# Mutational analysis of a minibinder against a DUF1476 protein

The target is a DUF1476 domain-containing protein from an unclassified Rhizobium.

Target sequence: MPPHTAALRREPADDVDNDNIRARRNALMAHWAAERLALSAWEIAAYAEMLHAVDHEEPGDADVLRQLKADFAERGVAIDERELESALRTCHKQALRETWCTD

Starting binder sequence: PSLREIKKEHYRMLREVFRLYFKARDAGGFSEEQKKQLLRAIMEEQVREFWRRYLKERGALEGFVDYHVRKILEAAGLL

This is the structural model for those sequences.
Amino acid sequence: MPPHTAALRREPADDVDNDNIRARRNALMAHWAAERLALSAWEIAAYAEMLHAVDHEEPGDADVLRQLKADFAERGVAIDERELESALRTCHKQALRETWCTD
Amino acid sequence: PSLREIKKEHYRMLREVFRLYFKARDAGGFSEEQKKQLLRAIMEEQVREFWRRYLKERGALEGFVDYHVRKILEAAGLL
Repeated sequence: MPPHTAALRREPADDVDNDNIRARRNALMAHWAAERLALSAWEIAAYAEMLHAVDHEEPGDADVLRQLKADFAERGVAIDERELESALRTCHKQALRETWCTD
Repeated sequence: PSLREIKKEHYRMLREVFRLYFKARDAGGFSEEQKKQLLRAIMEEQVREFWRRYLKERGALEGFVDYHVRKILEAAGLL
């Protein structure tokens, strides 16, 4: 981590834990979207990073859902917004299980 | 500009990188290796221009720009 990037990370330790959960959730979303967006393995990793970046702009999940909806529309992939929301909830629950089920 | 504003500008830059990449990728004709090089080139150019703007205002160090380009490419799996 560069010194100047470290200065950009002024979040408390509890916020870092939440950020890690959301990063895992966003990676799971990238994997979920991969077939529909025709993403190869290396593209999934890059896409997950982008999804996590947009997640930081606003509280809540609206930015991530908006980004996925836009990407699906750009590539001509029909997707129900309810399906997007359901997938995000499933990925978030999975990320929580992976983080909170330390036993 | 505040650290919050710099962070928001950085996220906007990353969205633009992927918008440009997917637009060019979807135009077609690239091998998998060419697509990887395409994303790397776009990301490097945008990240470099982003930090040069901020450092120009504050007295740039070339090593700082190169470092940030390297770090984000590493995070994206492009090195």

All structures and mutational effects described here are computed rather than measured.

1. The starting binder serves as the current lead. L3K replaces its Leu3, a helix 1 residue with no steady target contact. The variant is predicted to bind about as well and is not kept. Lysine makes no lasting contact either, which probably explains the indifference.

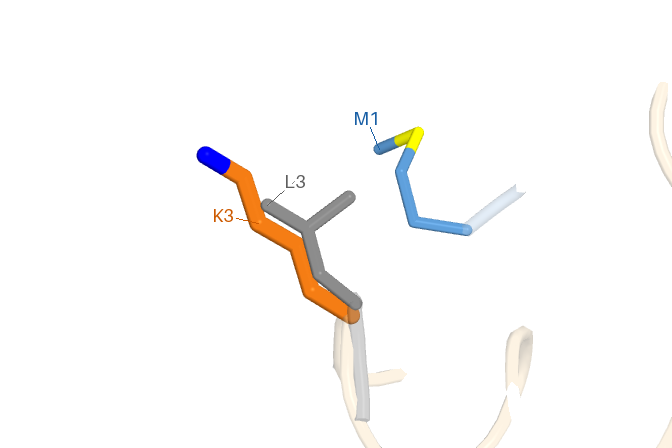
L3K near target Met1, with the old side chain in gray, the new one in orange and the target in blue. The close-ups each come from a single predicted structure, whose polar contacts are dashed; the discussion ignores those that don't recur across predictions.

2. F18L alters binder Phe18, which rests against target Ala46, Tyr47 and Met50 from helix 1. Modelled in the complex, the variant is seemingly a much stronger binder and becomes the current lead. Leucine meets target Glu49 and Met50, and the binder shifts, bringing its Leu14 and Arg15 against target Ala53. The smaller side chain may let the helices settle together more comfortably.

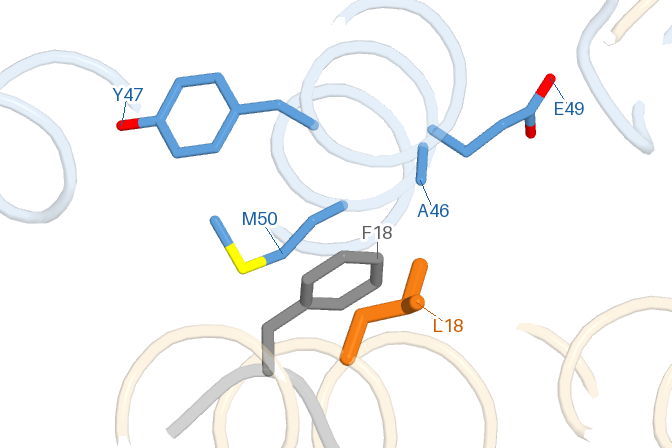
F18L with target Ala46, Tyr47, Glu49 and Met50.

3. R19A truncates binder Arg19 in helix 1, which touches target Met50, forms a salt bridge with Glu57 and hydrogen-bonds to Gln67. Predicted association is on par with the current lead, which stands. Alanine only grazes target Met50, suggesting that the arginine's polar contacts bring little net benefit in this pose.

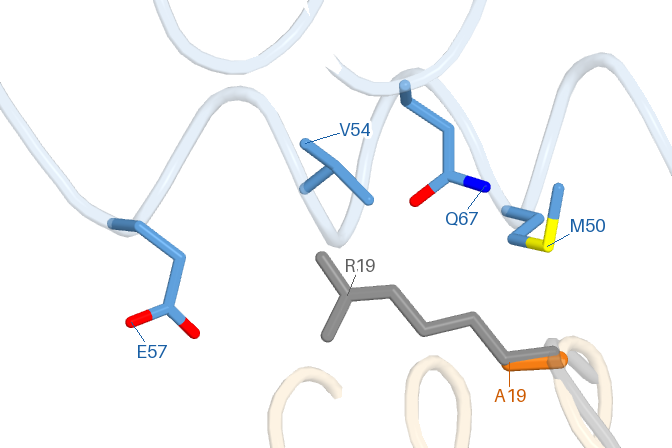
R19A with target Met50, Val54, Glu57 and Gln67.

4. F22V replaces binder Phe22, whose ring extends from helix 1 toward target Leu39, Glu43, Ala46, Tyr47 and Met50. Judged against the current lead, the predicted hold is far looser. The binder can no longer be placed reliably, perhaps because valine is too short to cover this largely nonpolar patch.

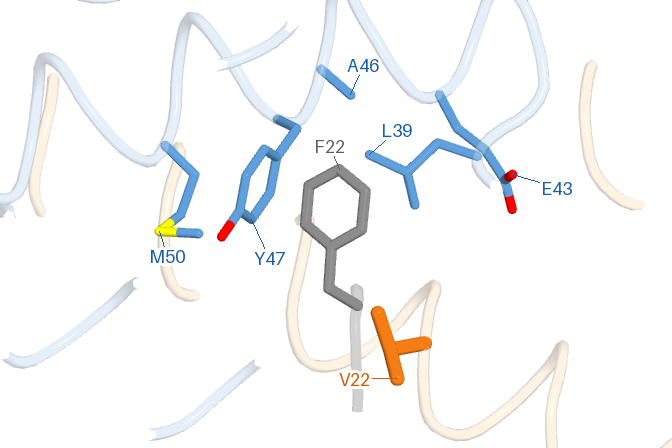
F22V with target Leu39, Glu43, Ala46, Tyr47 and Met50.

5. K35V changes binder Lys35, which lies against target Trp42 from helix 2. The variant is predicted to bind far worse. Valine keeps no steady contact and the pose shifts. Lysine's long aliphatic stem plausibly reaches the indole ring where a short, branched residue cannot.

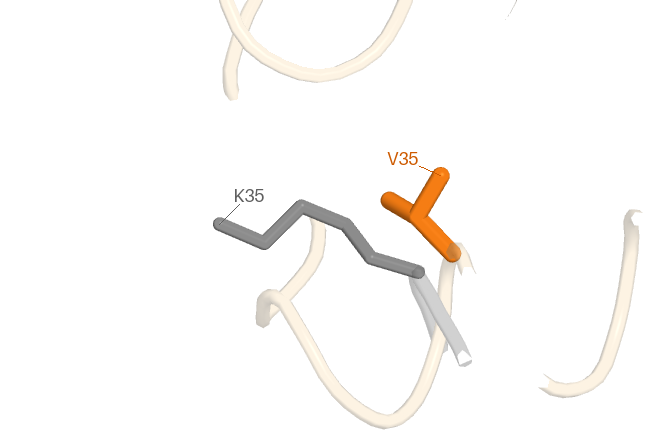
K35V, with the old binder laid onto the new pose.

6. L39K substitutes binder Leu39, a helix 2 residue contacting target Trp42, Glu43 and Ala46. In the modelled complex, it appears a much weaker binder. No dependable pose emerges, and the cost of partly burying a charge may outweigh any attraction to target Glu43.

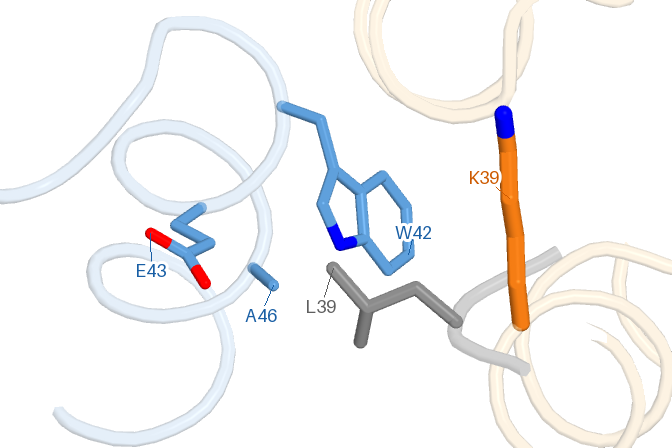
L39K with target Trp42, Glu43 and Ala46.

7. K7R+H10F+Y21D+L78I alters three helix 1 positions and one loop position. Binder Lys7 grazes target Glu11, binder Tyr21 hydrogen-bonds to target Glu43, and binder His10 and Leu78 have no steady partners. Predicted association is strongly disfavored relative to the current lead, and the pose is uncertain. An aspartate could repel target Glu43, but the design isolates no single mutation.

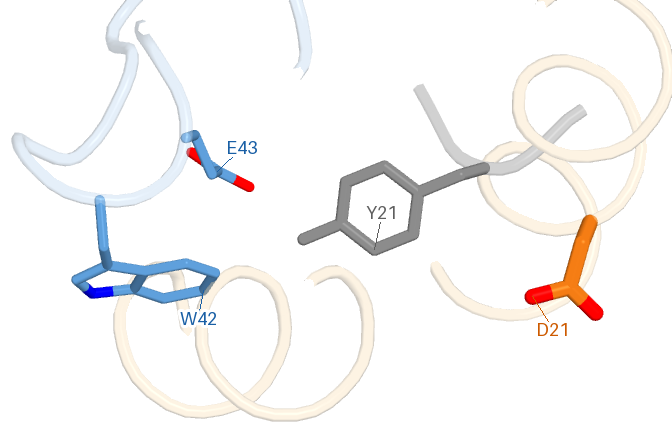
Y21D laid onto the earlier pose, with target Trp42 and Glu43.

8. H10A shortens binder His10, which has no steady target contact in helix 1. The computed hold is looser than the current lead's. Alanine also lacks a partner, but the pose shifts and binder Leu14 and Arg15 leave target Ala53, so the effect is presumably indirect.

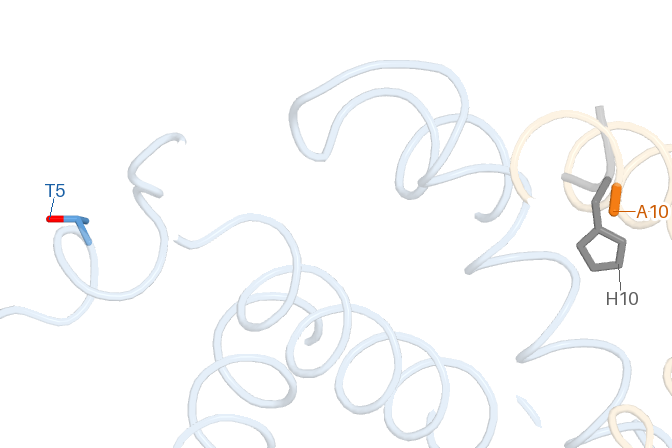
H10A with target Thr5.

9. R53K exchanges binder Arg53, a helix 2 residue without stable target contacts, for another basic residue. The variant is predicted to bind better and becomes the current lead. Lysine does not engage the target either, but in a shifted pose binder Tyr21 leans on target Trp42 and binder Glu32 hydrogen-bonds to it. The contacts do not explain how the mutation prompts this.

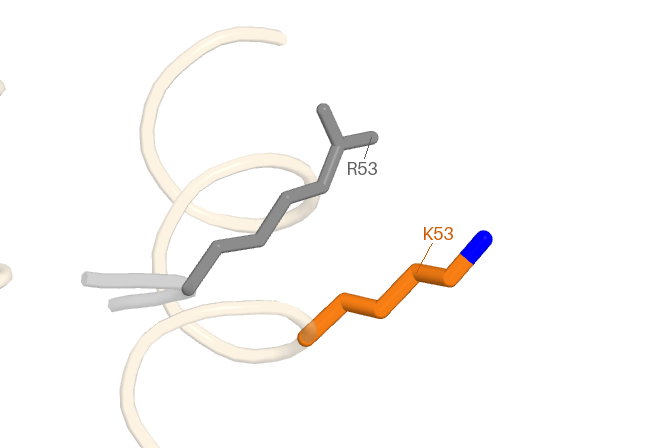
R53K in close-up on the binder.

10. L14Y+R19D+R25F+D26S remodels helix 1. Binder Leu14 brushes target Glu49 and Ala53, while binder Arg19 contacts target Met50 and Gln67. Binder Arg25 and Asp26 form salt bridges with target Glu43 and Arg75, respectively. The modelled variant seems a far weaker binder, with no trustworthy placement. Losing both salt bridges is a plausible cause, although the mutations cannot be separated here.

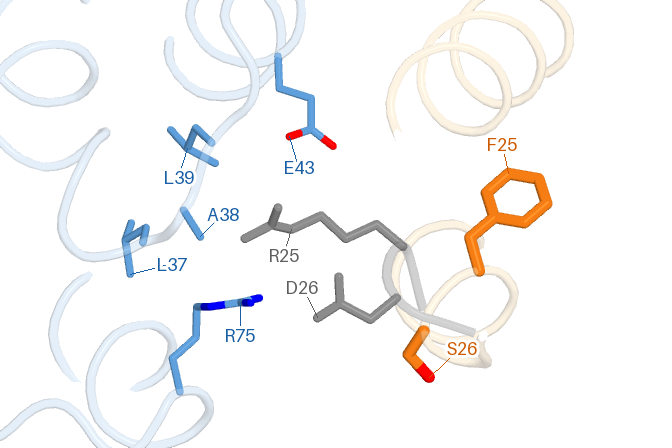
R25F+D26S laid onto the earlier pose, with target Leu37, Ala38, Glu43 and Arg75.

11. I72A trims binder Ile72 in helix 3, which only skims target Glu49. Predicted association is favored over the current lead, and the mutation is carried forward. Alanine has no steady target contact, and the contacts offer no explanation for the gain.

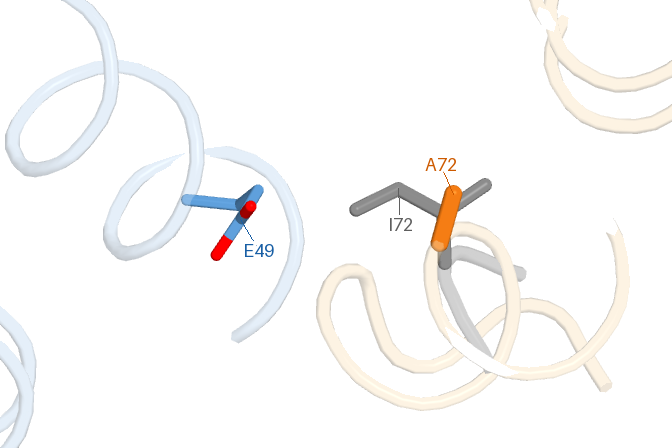
I72A with target Glu49.

12. K71A removes the charge of binder Lys71, a helix 3 residue with no regular target partner. The predicted hold is neither firmer nor looser, so the current lead stays. Alanine is similarly unengaged, consistent with a tolerant position.

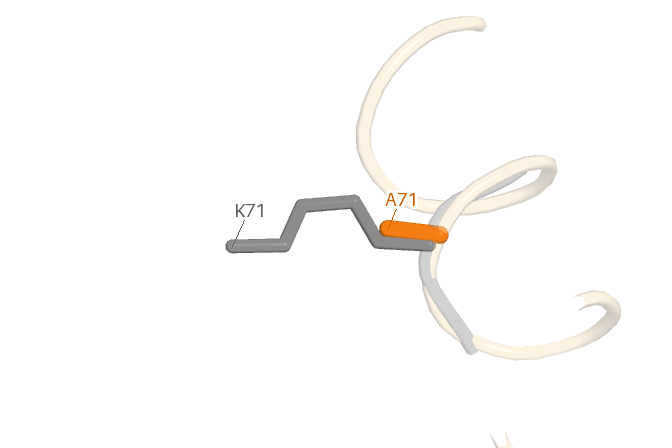
K71A in close-up on the binder.

13. H10F+L39F+K71A+A72I spans all three binder helices. Of the residues replaced, only binder Leu39 has a steady partner, target Trp42. The variant is predicted to bind better and becomes the current lead. Binder Phe39 covers target Trp42 and Ala46, and the restored binder Ile72 sits against target Glu49 and Met50. Binder Ala71 grazes target Glu49, while binder Phe10 remains unengaged. The shifted pose also pairs binder Arg4 and Lys8 with target Glu58. Broader packing and new salt bridges may both help, but no single mutation can be credited. Since removing Ile72 helped earlier, its value probably depends on context.

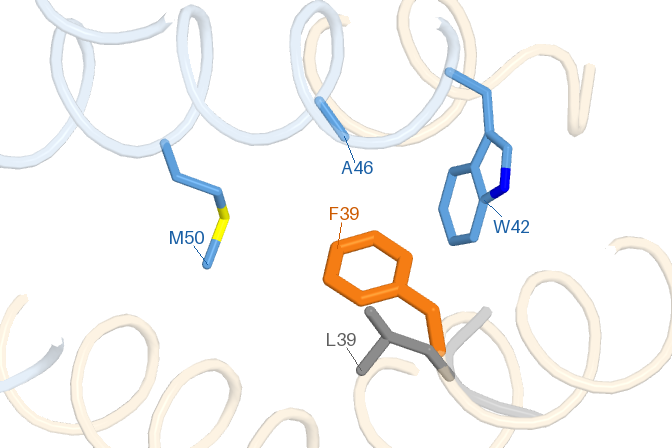
L39F with target Trp42, Ala46 and Met50, the old binder laid onto the new pose.

14. R15L replaces binder Arg15 in helix 1, which forms salt bridges with target Glu57 and Asp63, hydrogen-bonds to Gln67 and the Asp63 backbone, and touches Val54. Modelled with the target, the variant is seemingly a much weaker binder. Leucine retains only packing against target Gln67. This acidic site likely needs arginine's charge and hydrogen-bond donors, despite the nearby target Arg66.

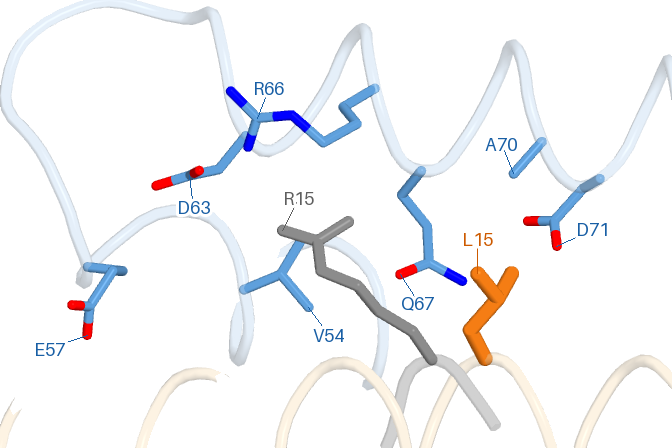
R15L with target Val54, Glu57, Asp63, Arg66 and Gln67.

15. Y21W enlarges binder Tyr21, which lies against target Trp42 and Glu43 and hydrogen-bonds to the latter. Computed association is disfavored relative to the current lead. Tryptophan touches only target Trp42, and the pose shifts, breaking the salt bridges to target Glu58. The tyrosine hydroxyl may help keep helix 1 in register.

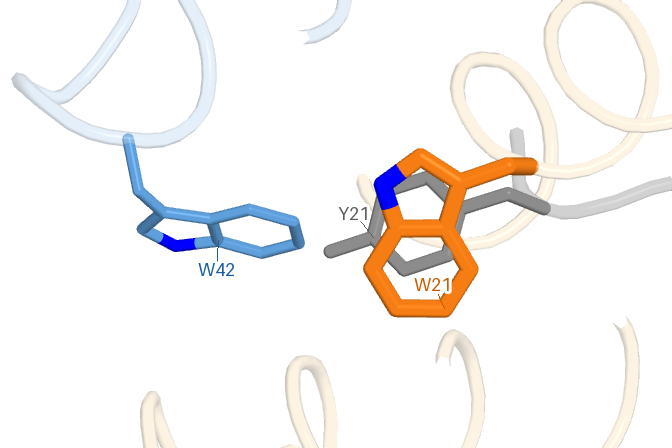
Y21W with target Trp42, the old binder laid onto the new pose.

16. R25Q neutralizes binder Arg25, which pairs with target Glu43 and hydrogen-bonds to the backbone of target Leu37 and Ala38. Judged against the current lead, the predicted hold is looser. Glutamine scarcely reaches target Glu43, and binder Asp26 loses its salt bridge with target Arg75. A shorter, uncharged side chain apparently cannot engage both backbone and carboxylate.

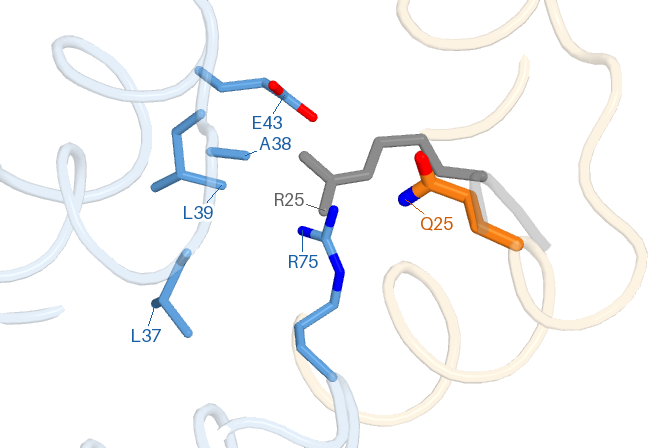
R25Q with target Leu37, Ala38, Glu43 and Arg75.

17. L14D introduces an acid at binder Leu14, which now rests on target Met50. The variant is expected to bind far worse. Aspartate still touches that methionine, but the binder shifts and loses its salt bridges to target Glu58. A carboxylate is probably poorly accommodated against this nonpolar side chain.

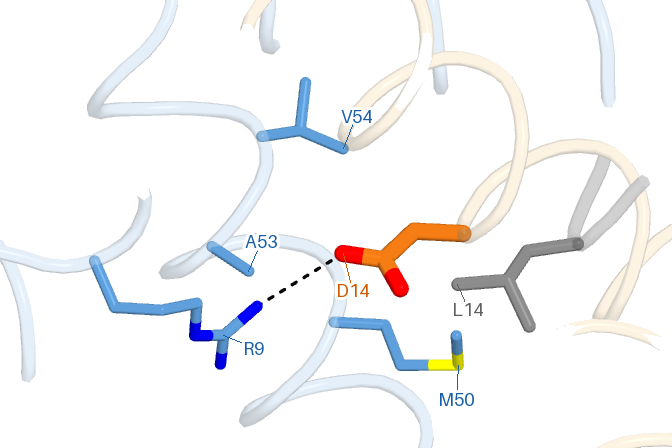
L14D with target Arg9, Met50, Ala53 and Val54.

18. R19M changes binder Arg19, which in the current lead lies against target Glu74. The modelled variant appears a weaker binder. Methionine finds no steady partner, and binder Arg4 and Arg15 lose polar contacts with target Glu58 and the Asp63 backbone, respectively. Because alanine was tolerated here earlier, arginine's advantage seems to depend on the pose or on its replacement.

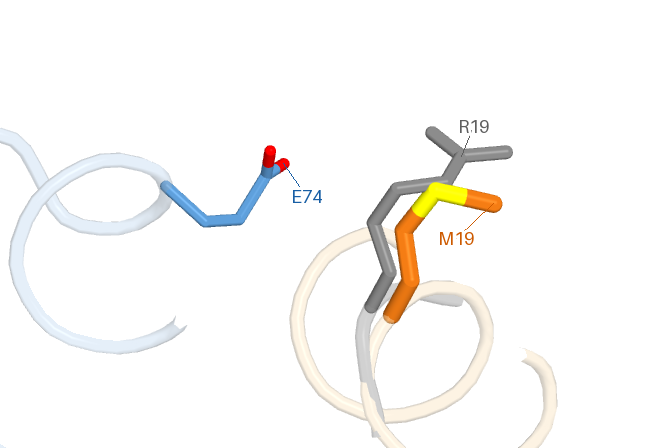
R19M with target Glu74.

19. R25L places a hydrophobic residue at binder Arg25, the partner of target Glu43 and the backbone of target Leu37 and Ala38. Predicted association is strongly disfavored relative to the current lead. Leucine makes no lasting contact and the binder adopts a different pose. Together with R25Q, this suggests that the arginine anchors its end of helix 1.

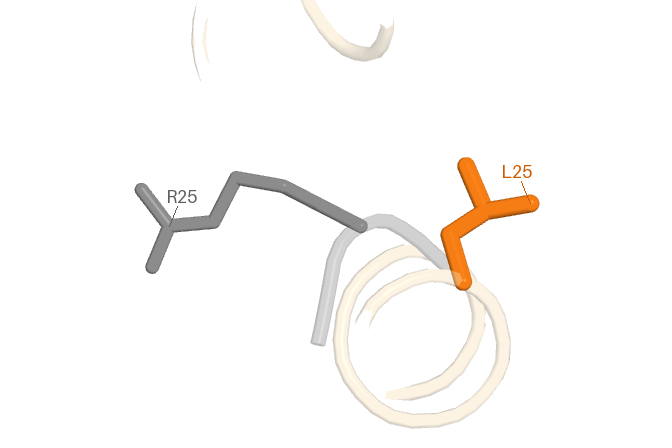
R25L, with the old binder laid onto the new pose.

Design 13 is the best overall. It carries H10F+F18L+L39F+R53K+K71A relative to the starting binder and is predicted to bind far better, with a confidently modelled interface.

Final binder sequence: PSLREIKKEFYRMLREVLRLYFKARDAGGFSEEQKKQLFRAIMEEQVREFWRKYLKERGALEGFVDYHVRAILEAAGLL

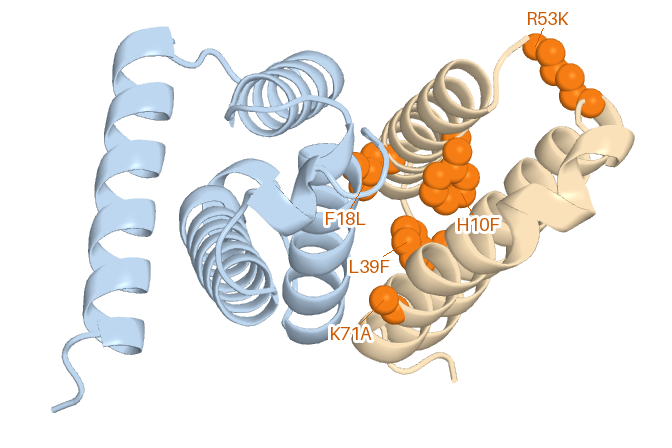
The final complex, with the target in pale blue, the binder in pale orange and the side chains that differ from the start as orange spheres.

The predictions favor a binder with a nonpolar center flanked by charged anchors. At the center, binder Leu14, Leu18 and Phe22 cover the target surface formed by Leu39, Tyr47 and Met50. Size preferences are specific, with leucine favored over phenylalanine at binder position 18, but phenylalanine over valine at 22. Target Trp42 is best met by leucine or phenylalanine at binder position 39 and by tyrosine at 21, which also hydrogen-bonds to target Glu43. On the flanks, arginine is favored at binder position 15, facing target Glu57 and Asp63, and at 25, facing target Glu43 and the nearby backbone.

The predictions disfavor aspartate at binder position 14, lysine at 39, tryptophan at 21 and uncharged replacements for either anchoring arginine. Valine at 35, alanine at 10 and methionine at 19 are also unfavorable in the backgrounds tested. Binder positions with little direct contact can still alter the modelled pose, so each mutation is best judged within the design that carries it.